Substitutions in a nanobody against a bacterial tetratricopeptide repeat protein

The nanobody covered a mostly helical surface toward the N-terminal end of its target, a bacterial tetratricopeptide repeat protein. Hydrophobic side chains lay there among polar and charged ones. All complexes described here were modeled, and the binding outcomes are predictions drawn from them, not measurements.

Target sequence: MKNELLSQKIVDFTQKAKALMLNGNYQASINKYKEALDLLGEKAMNSKYAVMLFSGIGEIYFLQKKWEDALEYYGYAVNSDGGLGEPLIHLRLGQLRFELGHIEKAKDELLRAYMGGGDLMFKGEDPKYFQIICEIVCKASST

Starting nanobody: EVQLVESGGGLVQAGGSLRLSCVASGITSGLENMAWYRQPPGNERDWVATILYDFIGYADSVKGRFTVSRDNAKNTLYLQMNSLEPEDTATYYCWDENRKIWGQGTLVTVSS

Predicted starting complex, target first:
Amino acid sequence: MKNELLSQKIVDFTQKAKALMLNGNYQASINKYKEALDLLGEKAMNSKYAVMLFSGIGEIYFLQKKWEDALEYYGYAVNSDGGLGEPLIHLRLGQLRFELGHIEKAKDELLRAYMGGGDLMFKGEDPKYFQIICEIVCKASST
Amino acid sequence: EVQLVESGGGLVQAGGSLRLSCVASGITSGLENMAWYRQPPGNERDWVATILYDFIGYADSVKGRFTVSRDNAKNTLYLQMNSLEPEDTATYYCWDENRKIWGQGTLVTVSS
Repeated sequence: MKNELLSQKIVDFTQKAKALMLNGNYQASINKYKEALDLLGEKAMNSKYAVMLFSGIGEIYFLQKKWEDALEYYGYAVNSDGGLGEPLIHLRLGQLRFELGHIEKAKDELLRAYMGGGDLMFKGEDPKYFQIICEIVCKASST
Repeated sequence: EVQLVESGGGLVQAGGSLRLSCVASGITSGLENMAWYRQPPGNERDWVATILYDFIGYADSVKGRFTVSRDNAKNTLYLQMNSLEPEDTATYYCWDENRKIWGQGTLVTVSS
């Protein structure tokens, strides 16, 4: 598929997915993101679009508090080209691990988000997430 | 925090022009996957335009009148709006698809 045609279809599917999500049609929105992923084929995780598409689905599940489903798709996002090291992805992975009771993995992911984006990544989030890493980062900073 | 702040809205007569800005703070990488949306009074938020890396797509209602651009050095997304019509009256929002954040919006009112 030509790059311009592919980009046009990705934009079309993702803008429709966003409209569906804003109207509360969560599964229909997820299906639109999946249609965009289908355009990428079996090498989707190597595509520059993959992080955006997988995290789009992950975010819809996260907002519904469907922790296992969100973890699956944010897992695809972090393993996609450009995903590793993205502070938002690590923040979400850490939050999801926390909610699922995987506290050591949660600490690891939340520390990765902190190292990439600092204190600001946690502003507006439930304080419990920062609390579990504070014993490490608050002592280290001594500030 | 990562924030998007829109500005440049206001009152303009039909046929006029405005340039909206969306300044991103707390972002150290480029504004690669960004969009403009608008919400007319009493209506749903509608897609206006998307910049996806080097590709730019527009809603049919704004093609030829609106132009999206960005300046990554200033972390700013722009929407140049020409030949404005009363139907363009709305609160305009920028959206960062990668970071999943909305701006607070800027009101554009187009009088006849």

Residues are numbered sequentially along each chain, without an antibody numbering scheme. Each round was built on and compared with the working design, the best one up to that point.

Round 1 made Tyr53Ile in CDR2, where the tyrosine packed against the target's Lys48 and Tyr49 and hydrogen-bonded to the Lys48 backbone. Predicted affinity decreased sharply. Isoleucine kept only the Lys48 packing, probably because it lacks both a broad ring and a hydroxyl. New bonds from the binder's Asp54 to those two target residues did not compensate.

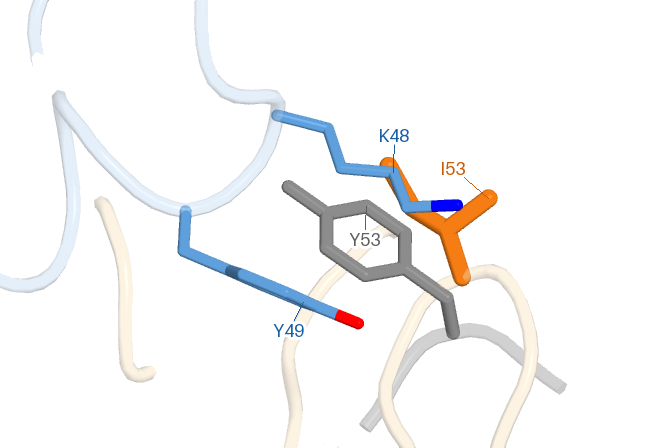
Tyr53Ile beside target Lys48 and Tyr49, with the old side chain gray, the new one orange and target residues blue. Throughout, dashed lines are the polar contacts of just the one model drawn; the text counts only contacts that most of the models share.

Round 2 combined Phe55Gly in CDR2 with Asn98Ser in CDR3. The phenylalanine lay across the target's Glu4, Ser7, Gln8 and Val11, while the asparagine only grazed Met52 and Leu88. The pair was computed to be highly unfavorable, and no reliable complex emerged. Removing the ring may have cost the most, but the effects were not separated.

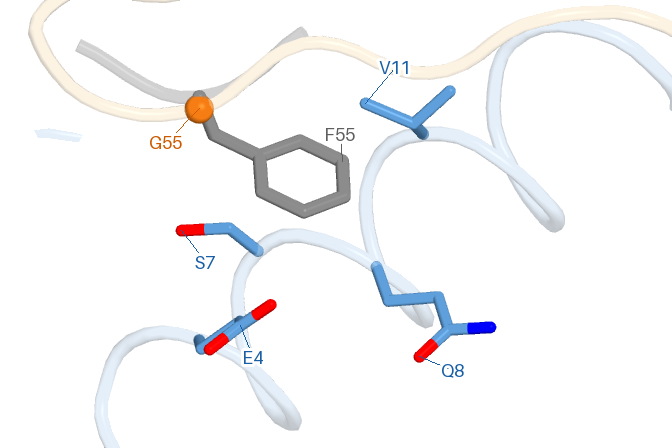
Phe55Gly, overlaid on the earlier pose, with target Glu4, Ser7, Gln8 and Val11.

Round 3 tested Lys100His in CDR3. The lysine hydrogen-bonded to the target's Ser55 and packed against it and Glu59. The variant outperformed in silico and became the working design. Histidine preserved those contacts and added a hydrogen bond to the Gly56 backbone. A compact polar ring may suit this stretch of helix better than a long, flexible chain.

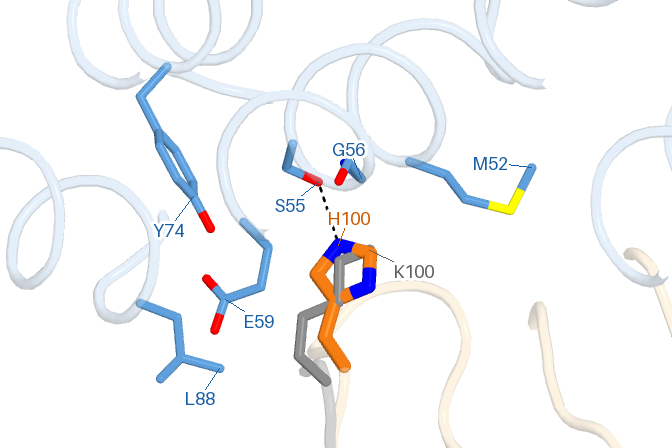
Lys100His near target Met52, Ser55, Gly56 and Glu59.

Round 4 introduced Tyr53Glu, replacing the ring that rested on the target's Lys48 and Tyr49. This was predicted to be very harmful, leaving the binder's placement uncertain. An acid beside a lysine looks attractive, but charge apparently could not stand in for the tyrosine's fit.

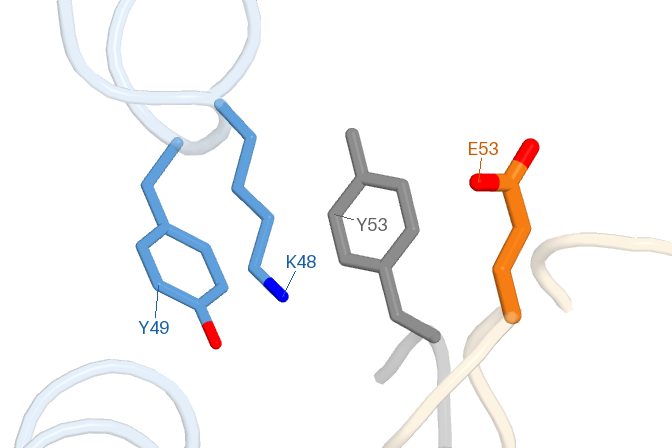
Tyr53Glu with target Lys48 and Tyr49.

Round 5 paired Leu52Phe with Tyr53Asp. The CDR2 leucine nestled among the target's Ser7, Ile10, Val11, Tyr49 and Met52, next to the tyrosine's site on Lys48 and Tyr49. The variant badly underperformed in silico and had no dependable pose. Either the added bulk or the lost ring could have been responsible.

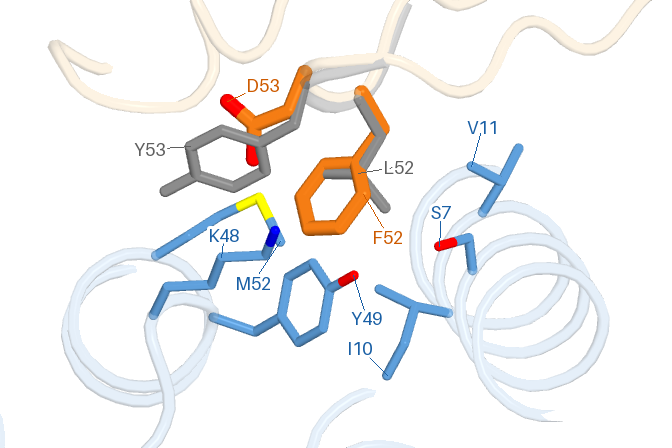
Leu52Phe and Tyr53Asp, overlaid on the earlier pose, with target Ser7, Ile10, Val11, Lys48, Tyr49 and Met52.

Round 6 made Tyr53Arg and Phe55Tyr, changing the rings that covered the target's Lys48 and Tyr49 and its helix from Glu4 to Val11. Predicted affinity decreased. Tyr55 kept the phenylalanine's contacts, whereas Arg53 held only the Lys48 packing. Arginine was therefore the likelier cause, having given up both Tyr49 and the backbone hydrogen bond.

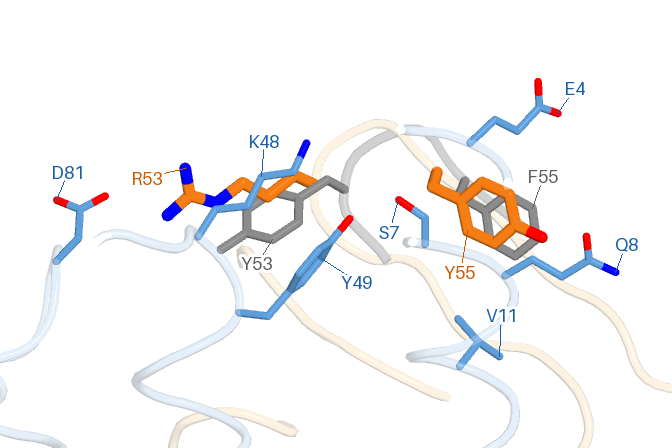
Tyr53Arg and Phe55Tyr with target Glu4, Ser7, Gln8, Val11, Lys48 and Tyr49.

Round 7 took Leu52Phe alone, in the largely hydrophobic site around the target's Ile10, Val11, Tyr49 and Met52. It was predicted to diminish binding greatly. Phenylalanine still reached those residues but lost Ser7, while the binder's Asn33 left Met52 and its His100 left Glu59. The larger ring probably fitted poorly and displaced the other loops.

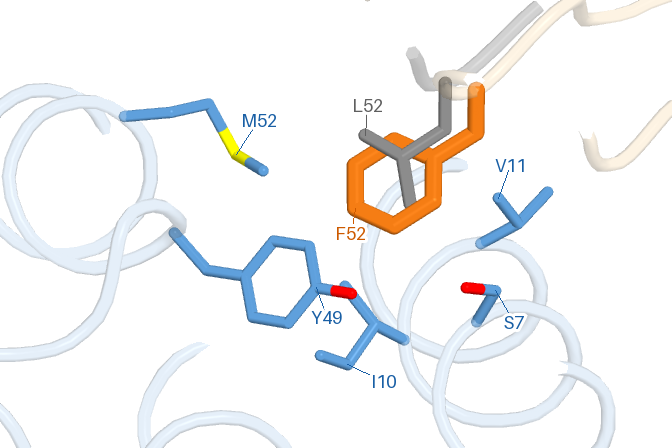
Leu52Phe among target Ser7, Ile10, Val11, Tyr49 and Met52.

Round 8 joined Tyr53Glu to the reversion His100Lys. The old residues had hydrogen-bonded to the target at Lys48 and at Ser55 and Gly56, respectively. The combination was computed to be strongly unfavorable, with no trustworthy binding mode. Each change was already the poorer option in a single comparison, and Glu53 alone had produced a similar result.

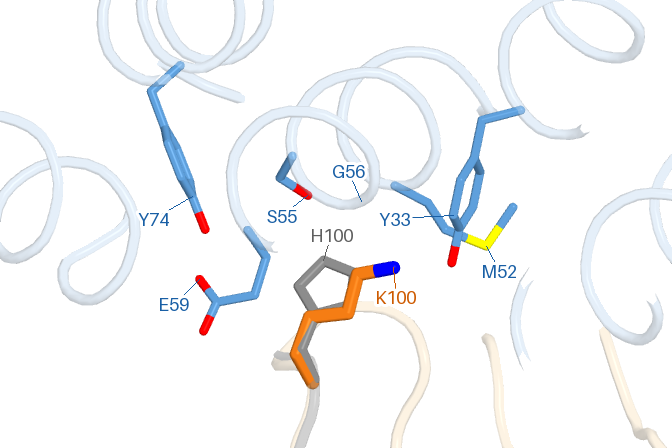
His100Lys, overlaid on the earlier pose, near target Ser55, Gly56 and Glu59.

Round 9 tried Phe55His on the ring spanning the target's Glu4, Ser7, Gln8 and Val11. It was predicted to be harmless but offered no clear gain, so phenylalanine stayed. Histidine packed only on Ser7 and Gln8, and the binder's His100 gained a hydrogen bond to the Ser55 backbone. A smaller, more polar ring seemed sufficient on this partly polar surface.

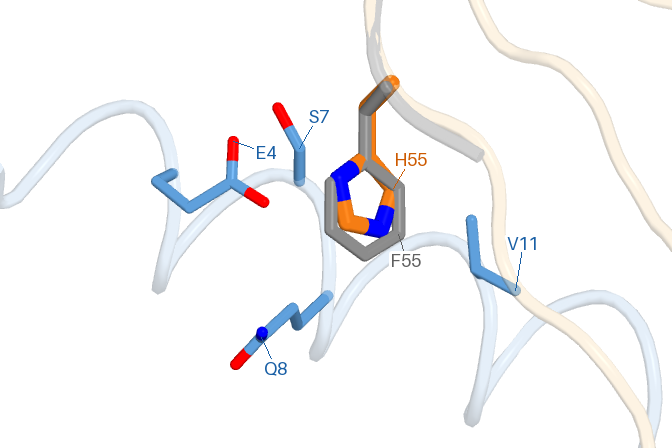
Phe55His with target Glu4, Ser7, Gln8 and Val11.

Round 10 combined Phe55Thr and His100Ser, exchanging the ring on the target's first helix and the one bonded to Ser55 and Gly56. The pair underperformed in silico. Thr55 hydrogen-bonded to Ser7 and kept Gln8 and Val11, but Ser100 merely brushed Glu59. The framework's Arg45 and Trp47 also lost their packing on Leu22 and Val11. Serine was probably too short, though threonine may have shared the blame.

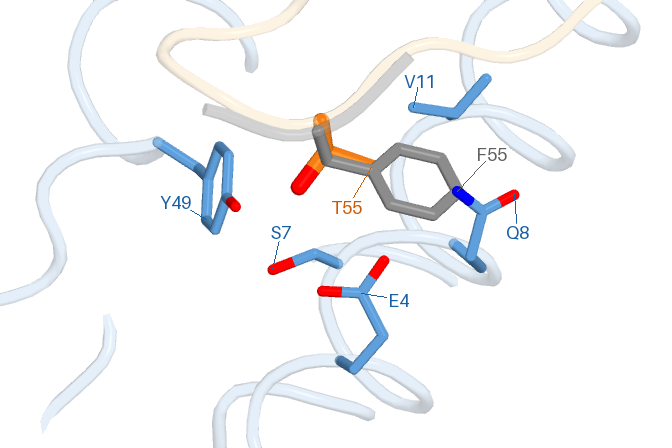
Phe55Thr with target Glu4, Ser7, Gln8 and Val11.

Round 11 made Arg99Leu in CDR3, where arginine packed on the target's Leu88. Predicted affinity was essentially unchanged, and arginine was retained. The new leucine hardly reached Leu88, so no real hydrophobic pairing formed. The binder's His100 lost its Ser55 packing and its bond to Gly56, suggesting that this bond alone did not explain the histidine's advantage.

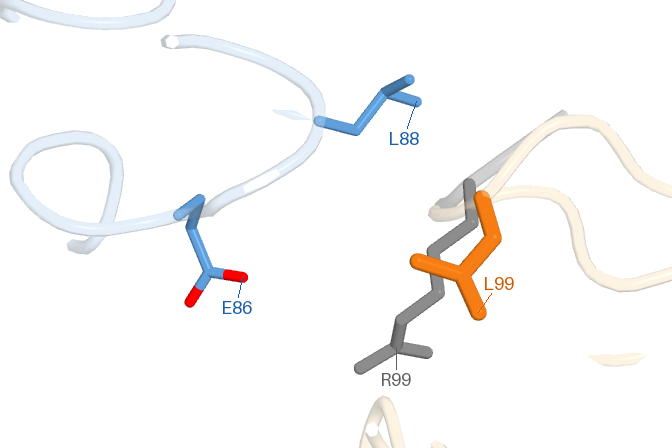
Arg99Leu near target Glu86 and Leu88.

Round 12 put Tyr53Glu together with Asn98Ser. The tyrosine sat on the target's Lys48 and Tyr49, and the asparagine lightly touched Met52 and Ser55. Predicted affinity fell steeply, and the model settled on no convincing arrangement. Glu53 had done as much alone, so little could be inferred about serine.

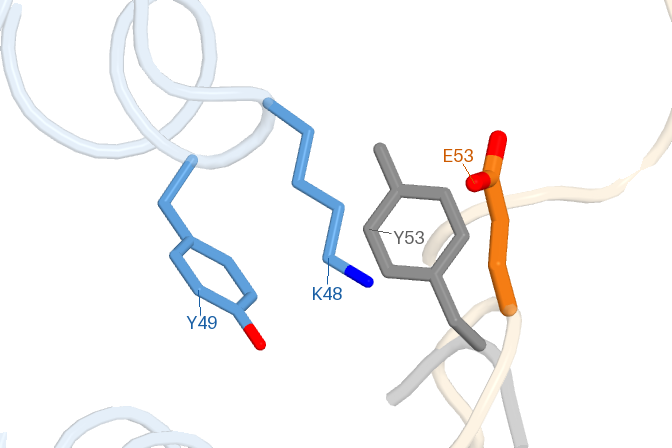
Tyr53Glu beside target Lys48 and Tyr49.

Round 13 made Phe55Gly and Gly57Ala in CDR2. The phenylalanine covered the target's helix from Glu4 to Val11, while the glycine had no consistent contact. Together they were predicted to diminish binding. Ala57 picked up Val11, but Gly55 only skimmed Ser7, and the binder's Tyr53 lost its hydrogen bond to Lys48. A methyl group was presumably too little to make up for the ring.

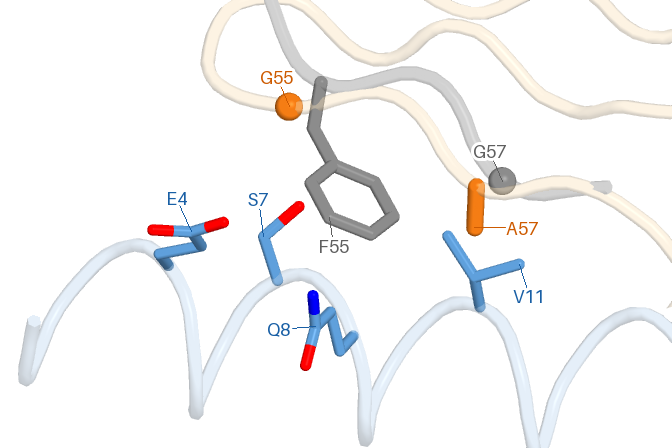
Phe55Gly and Gly57Ala with target Glu4, Ser7, Gln8 and Val11.

Round 14 paired Tyr53Ser with His100Ala, replacing the side chains that bonded to the target's Lys48 and to its Ser55 and Gly56. The result was computed to be severely unfavorable, and the complex could not be modeled with confidence. Shortening both probably removed support from CDR2 and CDR3 at once.

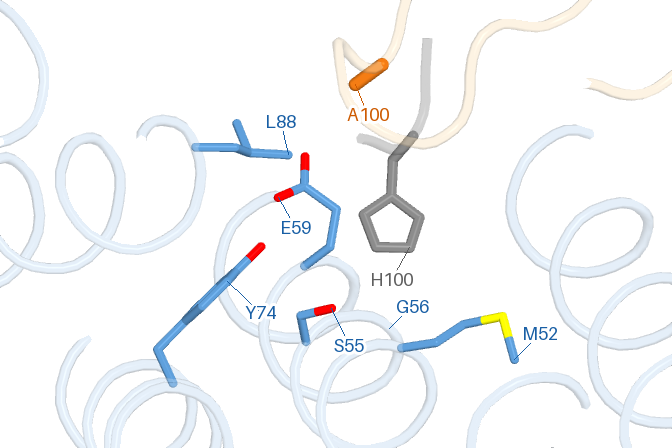
His100Ala near target Met52, Ser55, Gly56 and Glu59.

Round 15 combined Phe55Tyr with Trp95Glu in CDR3. The phenylalanine contacted the target's Glu4, Ser7, Gln8 and Val11, and the tryptophan packed on Lys18. The pair was predicted to boost binding, and both substitutions entered the working design. Tyr55 kept the same partners, while Glu95 held the Lys18 packing and added a salt bridge. The binder's His100 also gained hydrogen bonds to Lys18 and the Met52 backbone. Charge pairing was a plausible explanation, but neither substitution was tested alone.

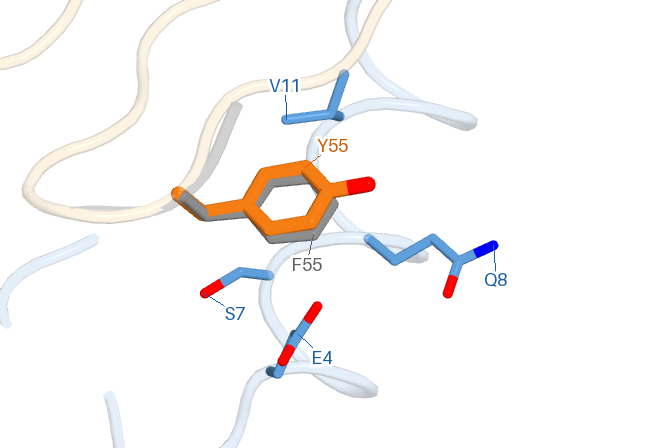
Phe55Tyr with target Glu4, Ser7, Gln8 and Val11.

Round 16 tested Asn98Asp, at a residue whose backbone by then hydrogen-bonded to the target's Ser55. It was computed to be neutral and was not adopted. Aspartate kept the bond, as expected for a contact made through the main chain.

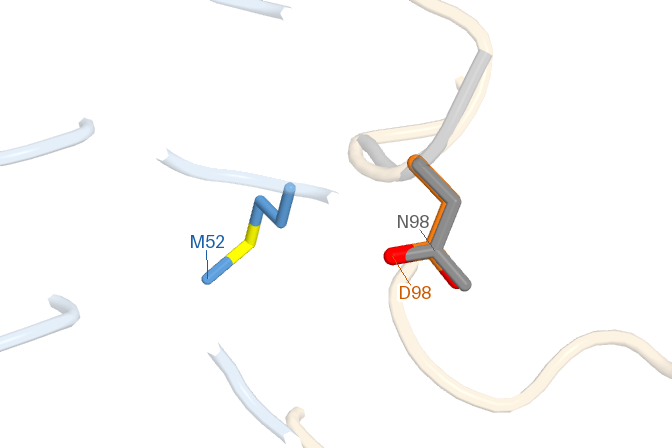
Asn98Asp near target Met52.

The best design overall came from round 15 and carried Phe55Tyr, Trp95Glu and Lys100His. It far outperformed the starting nanobody in silico, and its interface was modeled with confidence.

Final nanobody: EVQLVESGGGLVQAGGSLRLSCVASGITSGLENMAWYRQPPGNERDWVATILYDYIGYADSVKGRFTVSRDNAKNTLYLQMNSLEPEDTATYYCEDENRHIWGQGTLVTVSS

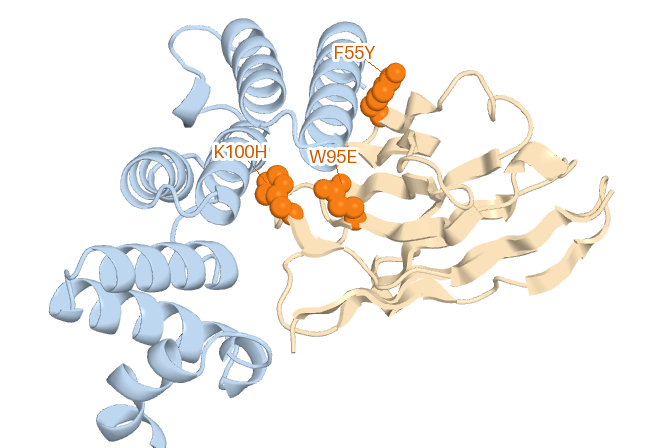
The final complex, with the target pale blue, the binder pale orange and the side chains that differ from the start as orange spheres.

For this target, the predictions favored keeping the binder's Leu52 in the site around Ile10, Val11, Tyr49 and Met52, and its Tyr53 against Lys48 and Tyr49. Binder position 55 did best with a ring over Ser7 and Gln8, whether phenylalanine, tyrosine or histidine. In CDR3 they favored histidine at 100, beside the target's Ser55 and Gly56, and glutamate at 95 facing Lys18, the latter supported only in combination with Tyr55. Positions 98 and 99 tolerated aspartate and leucine, respectively. The framework's Tyr37, Arg45, Trp47 and Trp102 covered the target's helix from Val11 to Leu22 but were never varied. The predictions argued against phenylalanine at 52 and against every replacement tried at 53, including acids near Lys48. Small side chains at 55 or 100 also fared poorly in the models, though they were tested only alongside other substitutions.